The target is an ATPase with chaperone activity from Pseudomonadota, or possibly one domain of it.

Target sequence: MFVPMDGEDQQTEIPSSFLALYADARQRLREPLAVVRQRYELCEDLAQLLTGQALGLSQSGTVSDQEVLQRCLAGLRNADSGLSAAEAGWAVQRLAELLGWGWPEPGPQPD

Starting minibinder: QEEAEELLSSLSRSNRKFLINLIRLARRGVMRDFPKYIKIAAKVLLEIYKELIEKEEKEGESSSSSSEELKEEYEFLERLLELVEEEIARQ

Predicted complex (target, then binder):
Amino acid sequence: MFVPMDGEDQQTEIPSSFLALYADARQRLREPLAVVRQRYELCEDLAQLLTGQALGLSQSGTVSDQEVLQRCLAGLRNADSGLSAAEAGWAVQRLAELLGWGWPEPGPQPD
Amino acid sequence: QEEAEELLSSLSRSNRKFLINLIRLARRGVMRDFPKYIKIAAKVLLEIYKELIEKEEKEGESSSSSSEELKEEYEFLERLLELVEEEIARQ
Repeated sequence: MFVPMDGEDQQTEIPSSFLALYADARQRLREPLAVVRQRYELCEDLAQLLTGQALGLSQSGTVSDQEVLQRCLAGLRNADSGLSAAEAGWAVQRLAELLGWGWPEPGPQPD
Repeated sequence: QEEAEELLSSLSRSNRKFLINLIRLARRGVMRDFPKYIKIAAKVLLEIYKELIEKEEKEGESSSSSSEELKEEYEFLERLLELVEEEIARQ
């Protein structure tokens, strides 16, 4: 069974925005690449998993798309999630991108 | 008529997409931490649905069709979370 290549090539290559979360001031990764890749795949998959409900909530008219994103961010920043604050922010920004929603871009994060 | 067709037609569009995405996660090898990832996503969504249901109850009666749909989606995710937590306890 063939799997389309266009989406999978992008999923296996780590975006520069995610690599930046793990880069130090000299642009060297703080963790082995395999670890960073596993973290990226987790954040991407969580974002994709949330899309269906996020879209449904927005289309119901009960909440704005911005409120949906903020609530997802708060949930992912919960200590039980195991995501860092930077990872949670990346995942919500990715969710907004997948849905075509505007999301205020966070500036460079302080350490 | 097939029982599977009736089951799929009874799920909301949001719950159907959630299930499809769970299947994709399982196929992509998230299996090492599969229950943990489902738990994370379900808890995020349950908190959102809970707050929205409470908001609608404060603003009026929960007799609207949108309120009933929110409760149905909440109950689906709550049941899924219970199954996932039971599976984690077996490990």

All structures and outcomes here are computed predictions, with nothing measured in a laboratory.

## Step 1

L25V/Y37R/I48V/L52A ranks higher than the starting design and becomes the running best. Val25 and Arg37 preserve the earlier packing, on target Asp45 and Leu49 and on target Leu42 respectively. Val48 trades target Cys72 for Leu57 while keeping Arg71, and Ala52 only grazes target Val63. Binder Lys43 also gains a salt bridge to target Asp80. No single replacement can be credited.

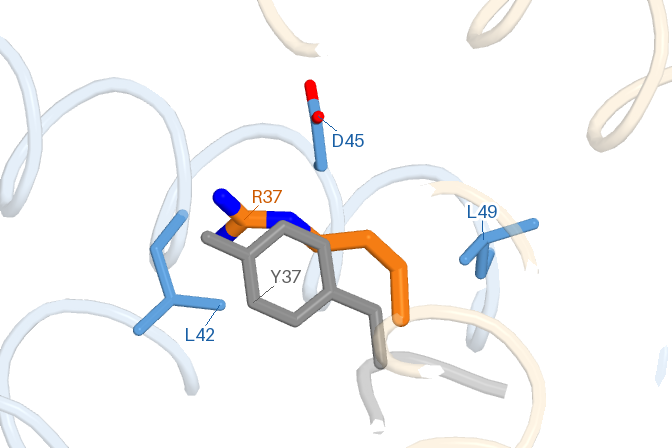
Y37R beside target Leu42, Asp45 and Leu49, with the old side chain gray, the new one orange and target residues blue. Dashes in these pictures mark polar contacts in a single prediction; a bond that most other predictions lack is treated as absent in the text.

## Step 2

I40H/E51K scores far below the running best and is discarded. The variant cannot be placed reliably on the target. Plausibly, polar histidine suits target Leu46 less well than Ile40 does, while lysine turns the salt bridge with target Arg71 into repulsion.

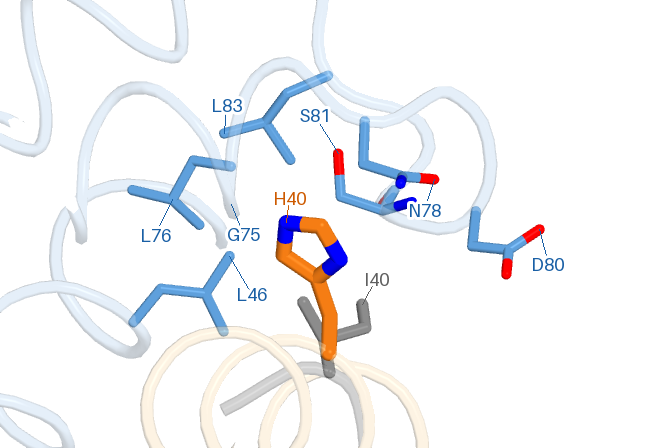
I40H laid onto the earlier pose, near target Leu46, Leu76 and Ser81.

## Step 3

R37I/V44W is expected to reduce affinity sharply and is dropped. No dependable binding mode emerges. In the running best, Val44 nestles among target Leu50, Cys72, Gly75 and Leu76, a site probably too tight for tryptophan. Altered packing between binder position 37 and target Leu42 may contribute.

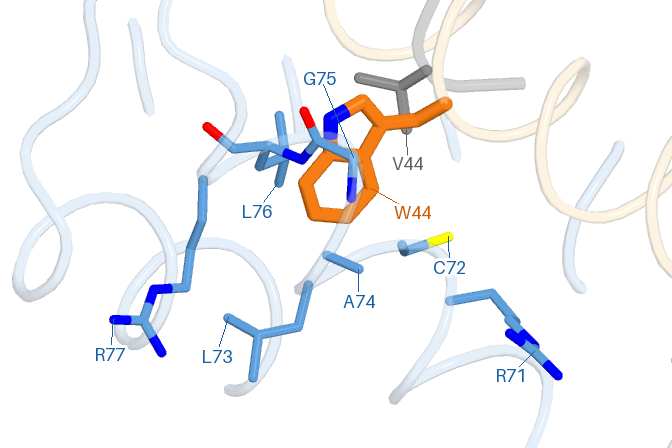
V44W laid onto the earlier pose, near target Cys72, Gly75 and Leu76.

## Step 4

With V48M/F76N, the design ranks far lower and is set aside. Its placement is uncertain. Methionine may be too long for the space Val48 fills against target Leu57 and Arg71. Binder Phe76 only skims target Gln53, so its replacement could instead act through the binder's fold.

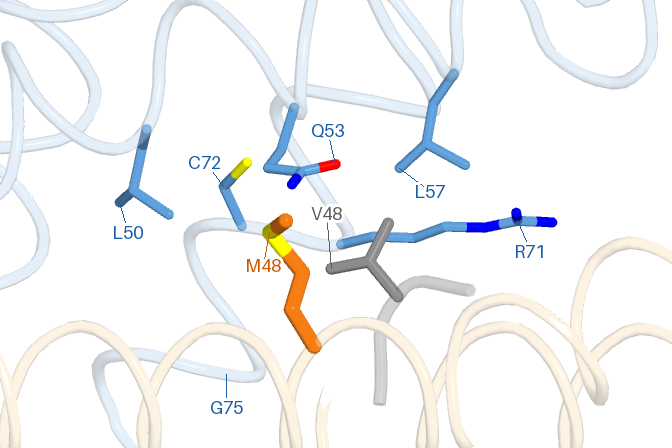
V48M with target Leu57, Arg71 and Cys72.

## Step 5

E51H/E56M is expected to enhance affinity, and both replacements carry forward. His51 exchanges a salt bridge to target Arg71 for hydrogen bonds to both Glu67 and Arg71, still lying against the arginine. Met56 rests on target Thr62, as the glutamate does. Histidine can donate and accept hydrogen bonds, which may suit this oppositely charged pair, though its effect is not isolated.

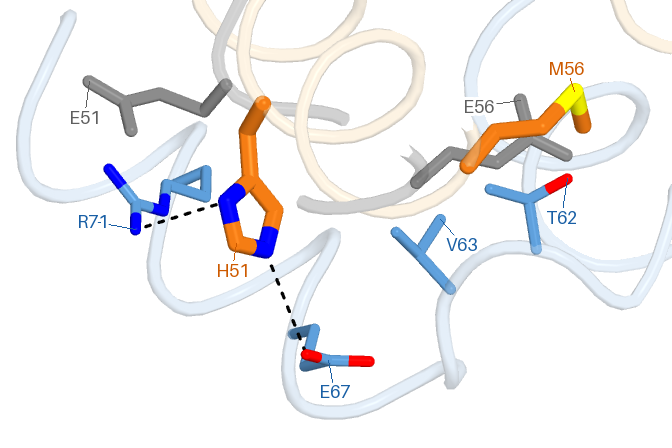
E51H/E56M with target Thr62, Val63, Glu67 and Arg71.

## Step 6

R24H/V25I/L70E ranks far lower, leaving the running best unchanged. Ile25 keeps target Leu49 but loses Asp45, Glu70 gains a hydrogen bond to target Ser60, and position 24 stays unengaged. Binder Lys55 loses its hydrogen bond to the target Thr62 backbone. These modest shifts do not readily explain so large a drop.

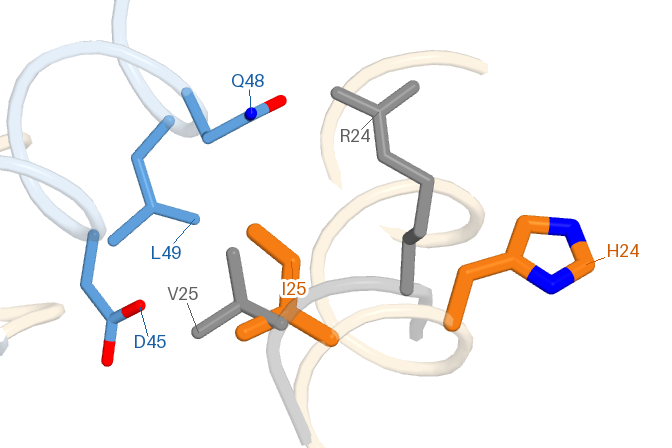
R24H/V25I near target Asp45, Gln48 and Leu49.

## Step 7

V25K/M31A/V44Y/H51Q scores far below the running best and is rejected. The complex is too uncertain to assign new contacts. As in step 3, an aromatic ring at binder position 44 may crowd the site around target Cys72 and Gly75. Lys25 would also bring charge beside hydrophobic target Leu49.

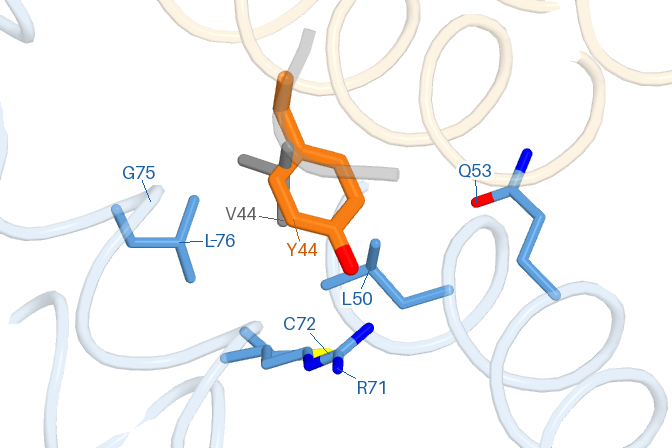
V44Y among target Leu50, Cys72, Gly75 and Leu76.

## Step 8

N15Q/R37K/I40L/V48P ranks about level and is not adopted. Lys37 preserves the salt bridge that Arg37 now makes with target Asp45, and Leu40 keeps target Leu46 and Ser81 while adding Leu76. Gln15 gives up a hydrogen bond to target Gln53, and Pro48 retains target Arg71 but loses Leu57 and Val68. Gains and losses may cancel.

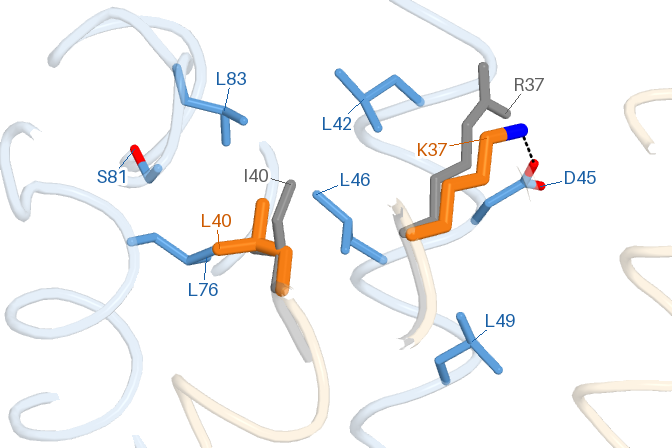
R37K/I40L with target Leu42, Asp45, Leu46, Leu76 and Ser81.

## Step 9

A large reduction in affinity is expected from M31Q/I40T/A41Q, which is discarded. The variant has no trustworthy docked arrangement. Binder Ile40 and Ala41 normally cover target Leu46 and Leu49, so polar replacements probably match this patch poorly, and glutamine may not fit where alanine does.

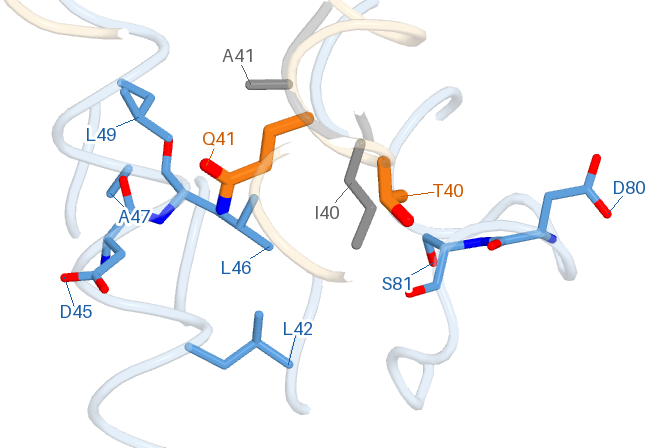
I40T/A41Q laid onto the earlier pose, near target Leu46, Leu49 and Ser81.

## Step 10

N15D/L45G/K55N ranks lower and is not kept. Asp15 loses the hydrogen bond to target Gln53, and Gly45 forfeits packing against target Leu50 and Gln53. Asn55 makes neither the salt bridge to target Glu67 nor the hydrogen bond to the Thr62 backbone. Any of these could matter, as could glycine's tendency to loosen helices.

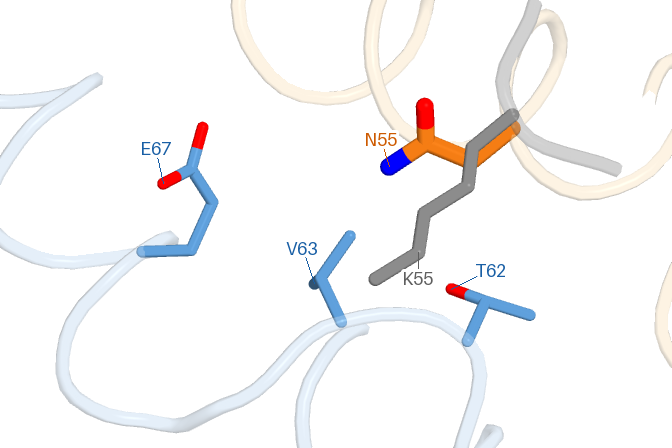
K55N with target Thr62, Val63 and Glu67.

## Step 11

K17D/I38L leaves predicted affinity about unchanged, so the running best stands. Asp17 merely brushes target Gly52, against which Lys17 packs, and binder position 38 has no persistent contact either way. The Gly52 contact seems dispensable.

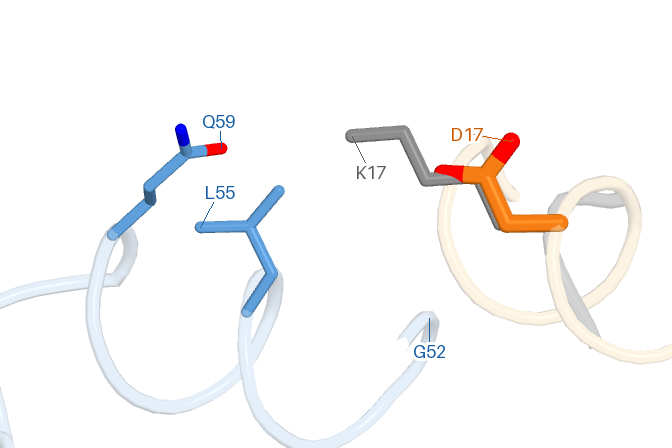
K17D near target Gly52, Leu55 and Gln59.

## Step 12

G29N/E61K/S66V scores above the running best and takes its place. Asn29, in a binder loop, adds a hydrogen bond to target Asp45, whose carboxylate suits an amide donor. Lys61 makes no lasting contact, and Val66 lightly touches target Ser60 and Thr62. The new bond is a plausible cause, but is not tested alone.

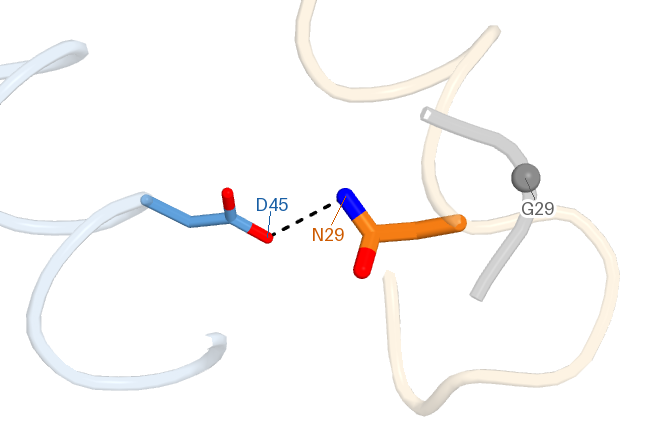
G29N beside target Asp45, with the old binder laid onto the new pose.

## Step 13

F18R/V48Q is expected to reduce affinity greatly and is dropped. Arg18 keeps target Leu49 but loses the ring's packing against Gln53. Gln48 keeps target Leu57 and hydrogen-bonds to the Val68 backbone, but leaves Arg71. Salt bridges to target Asp45 and Glu67, from binder Arg28 and Lys55, also disappear. Burying polar groups beside leucines is probably costly.

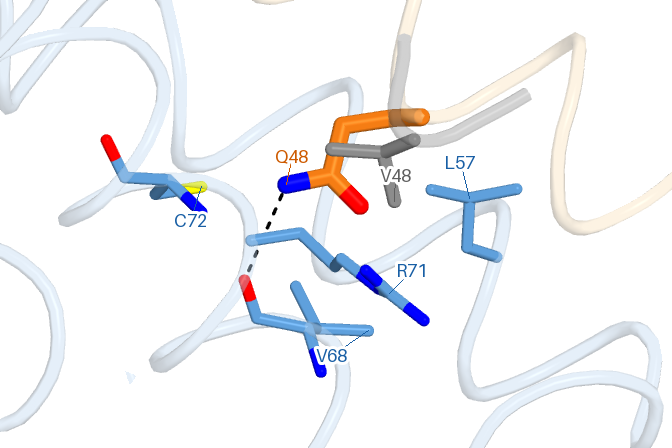
V48Q with target Leu57, Val68, Arg71 and Cys72.

## Step 14

The N29Y/A52Q variant ranks lower and is set aside. Gln52 adds hydrogen bonds to target Thr62 and packing against Val63, but Tyr29 loses the bond to target Asp45, and binder Lys55 releases the target Thr62 backbone. The new contacts apparently fail to repay those losses.

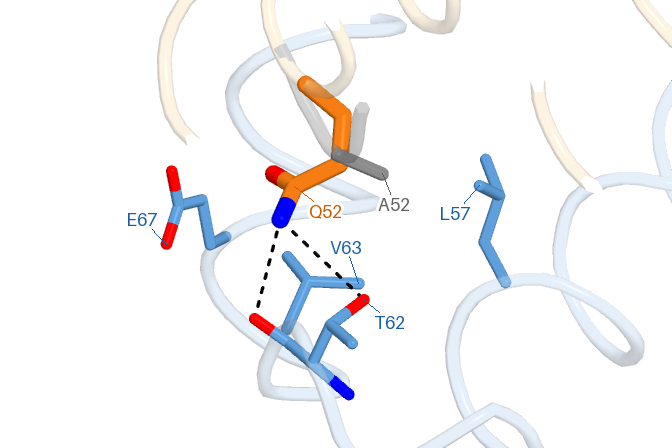
A52Q with target Leu57, Thr62, Val63 and Glu67.

## Step 15

R13H/L22I scores about the same as the running best, which is retained. His13 lacks the arginine's hydrogen bond to target Gln59, suggesting that it contributes little. Both leucine and isoleucine at binder position 22 scarcely reach target Leu49.

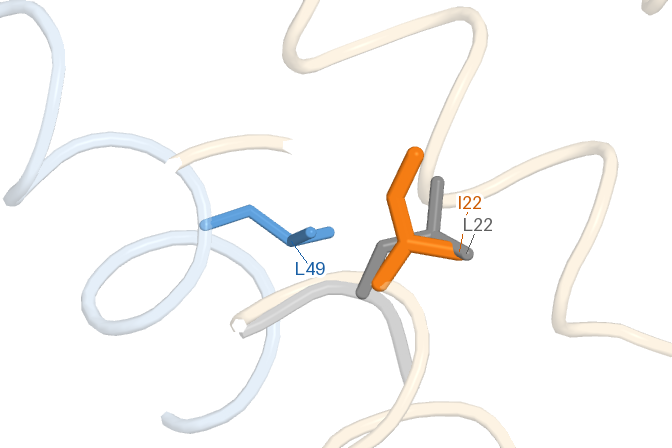
L22I beside target Leu49.

## Step 16

R13A/K36I also ranks about level and is not carried forward. Ala13 removes the bond to target Gln59, again without evident cost, and neither side chain at binder position 36 steadily engages the target.

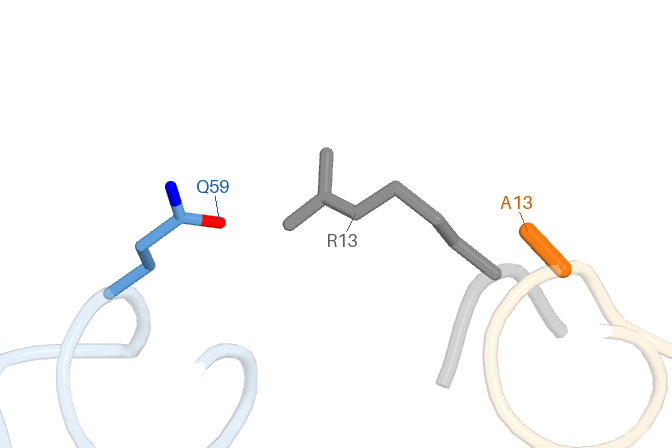
R13A beside target Gln59.

## Step 17

L22T/K43N/Y49T/V66H scores below the running best and is rejected. Asn43 loses the salt bridge to target Asp80, and the small Thr49 cannot reproduce tyrosine's packing across target Gln53 and Leu57. These losses are likelier causes than binder positions 22 and 66, whose contacts remain marginal.

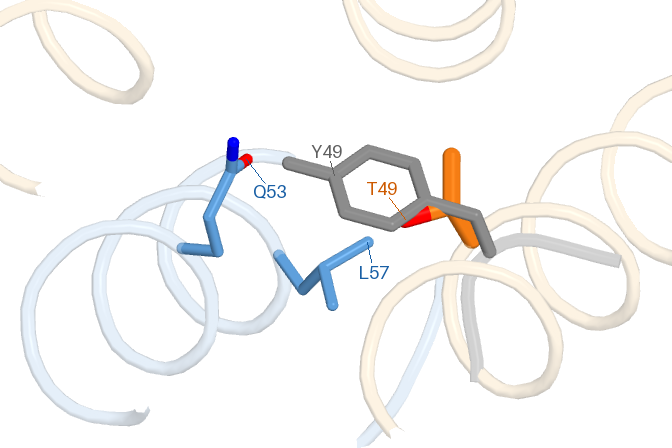
Y49T with target Gln53 and Leu57.

## Step 18

E47M/Y49F/K55E is expected to reduce affinity and is not kept. Phe49 preserves the ring's packing, and Met47 gains contact with target Gly75. Glu55, however, loses the links to target Thr62 and Glu67. Together with step 10, this suggests that Lys55 matters, although neither step isolates it.

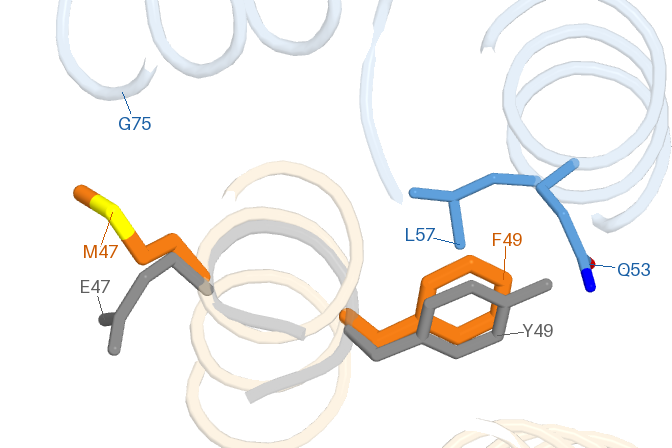
E47M/Y49F with target Gln53, Leu57 and Gly75.

## Step 19

With R32K/H51Q, the design ranks lower, and the running best stands. Lys32, though still positive, loses the salt bridge to target Glu41, perhaps through shorter reach. Gln51 holds target Arg71 but no longer bonds to Glu67. Either loss could account for the decline.

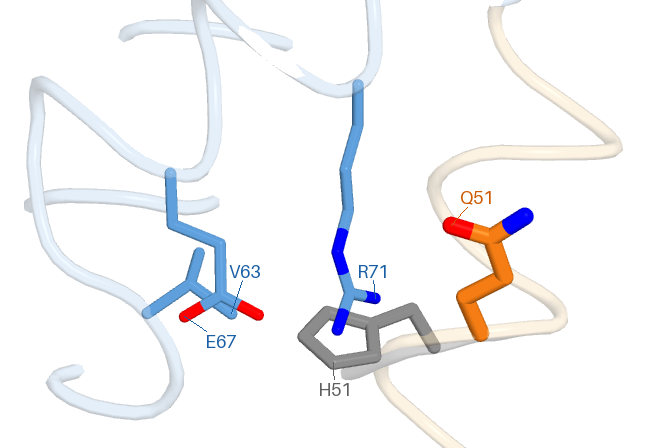
H51Q with target Val63, Glu67 and Arg71.

## Final design and predicted preferences

The overall best combines steps 1, 5 and 12, giving L25V/G29N/Y37R/I48V/E51H/L52A/E56M/E61K/S66V. It ranks far higher than the start, with a confidently predicted interface.

Final sequence: QEEAEELLSSLSRSNRKFLINLIRVARRNVMRDFPKRIKIAAKVLLEVYKHAIEKMEKEGKSSSSVSEELKEEYEFLERLLELVEEEIARQ

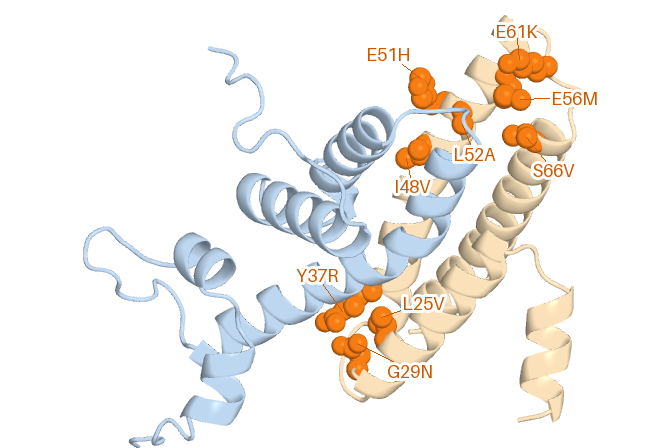
The final complex, with the target pale blue, the binder pale orange and side chains that differ from the start as orange spheres.

The predictions favor a closely fitted nonpolar core on the binder's second and third helices, although grouped replacements make each positional preference an inference. Binder Phe18, Val25 and Ala41 cover target Leu49, and isoleucine or leucine at position 40 covers target Leu46. Binder Val44 and Leu45 meet target Leu50, while compact Val48 and an aromatic ring at position 49 meet target Leu57.

Around this core, they favor complementary polar groups: binder Arg28, Asn29 and a positive residue at position 37 for target Asp45, Arg32 for target Glu41, and Lys43 for target Asp80. Binder His51 bridges target Glu67 and Arg71, and Lys55 links target Glu67 and Thr62. Binder positions 13, 17, 36 and 38 appear tolerant.

The predictions disfavor bulky aromatics at binder position 44, long flexible side chains at 48, polar replacements at 18, 25, 40 and 41, and loss of the positive charge at 55.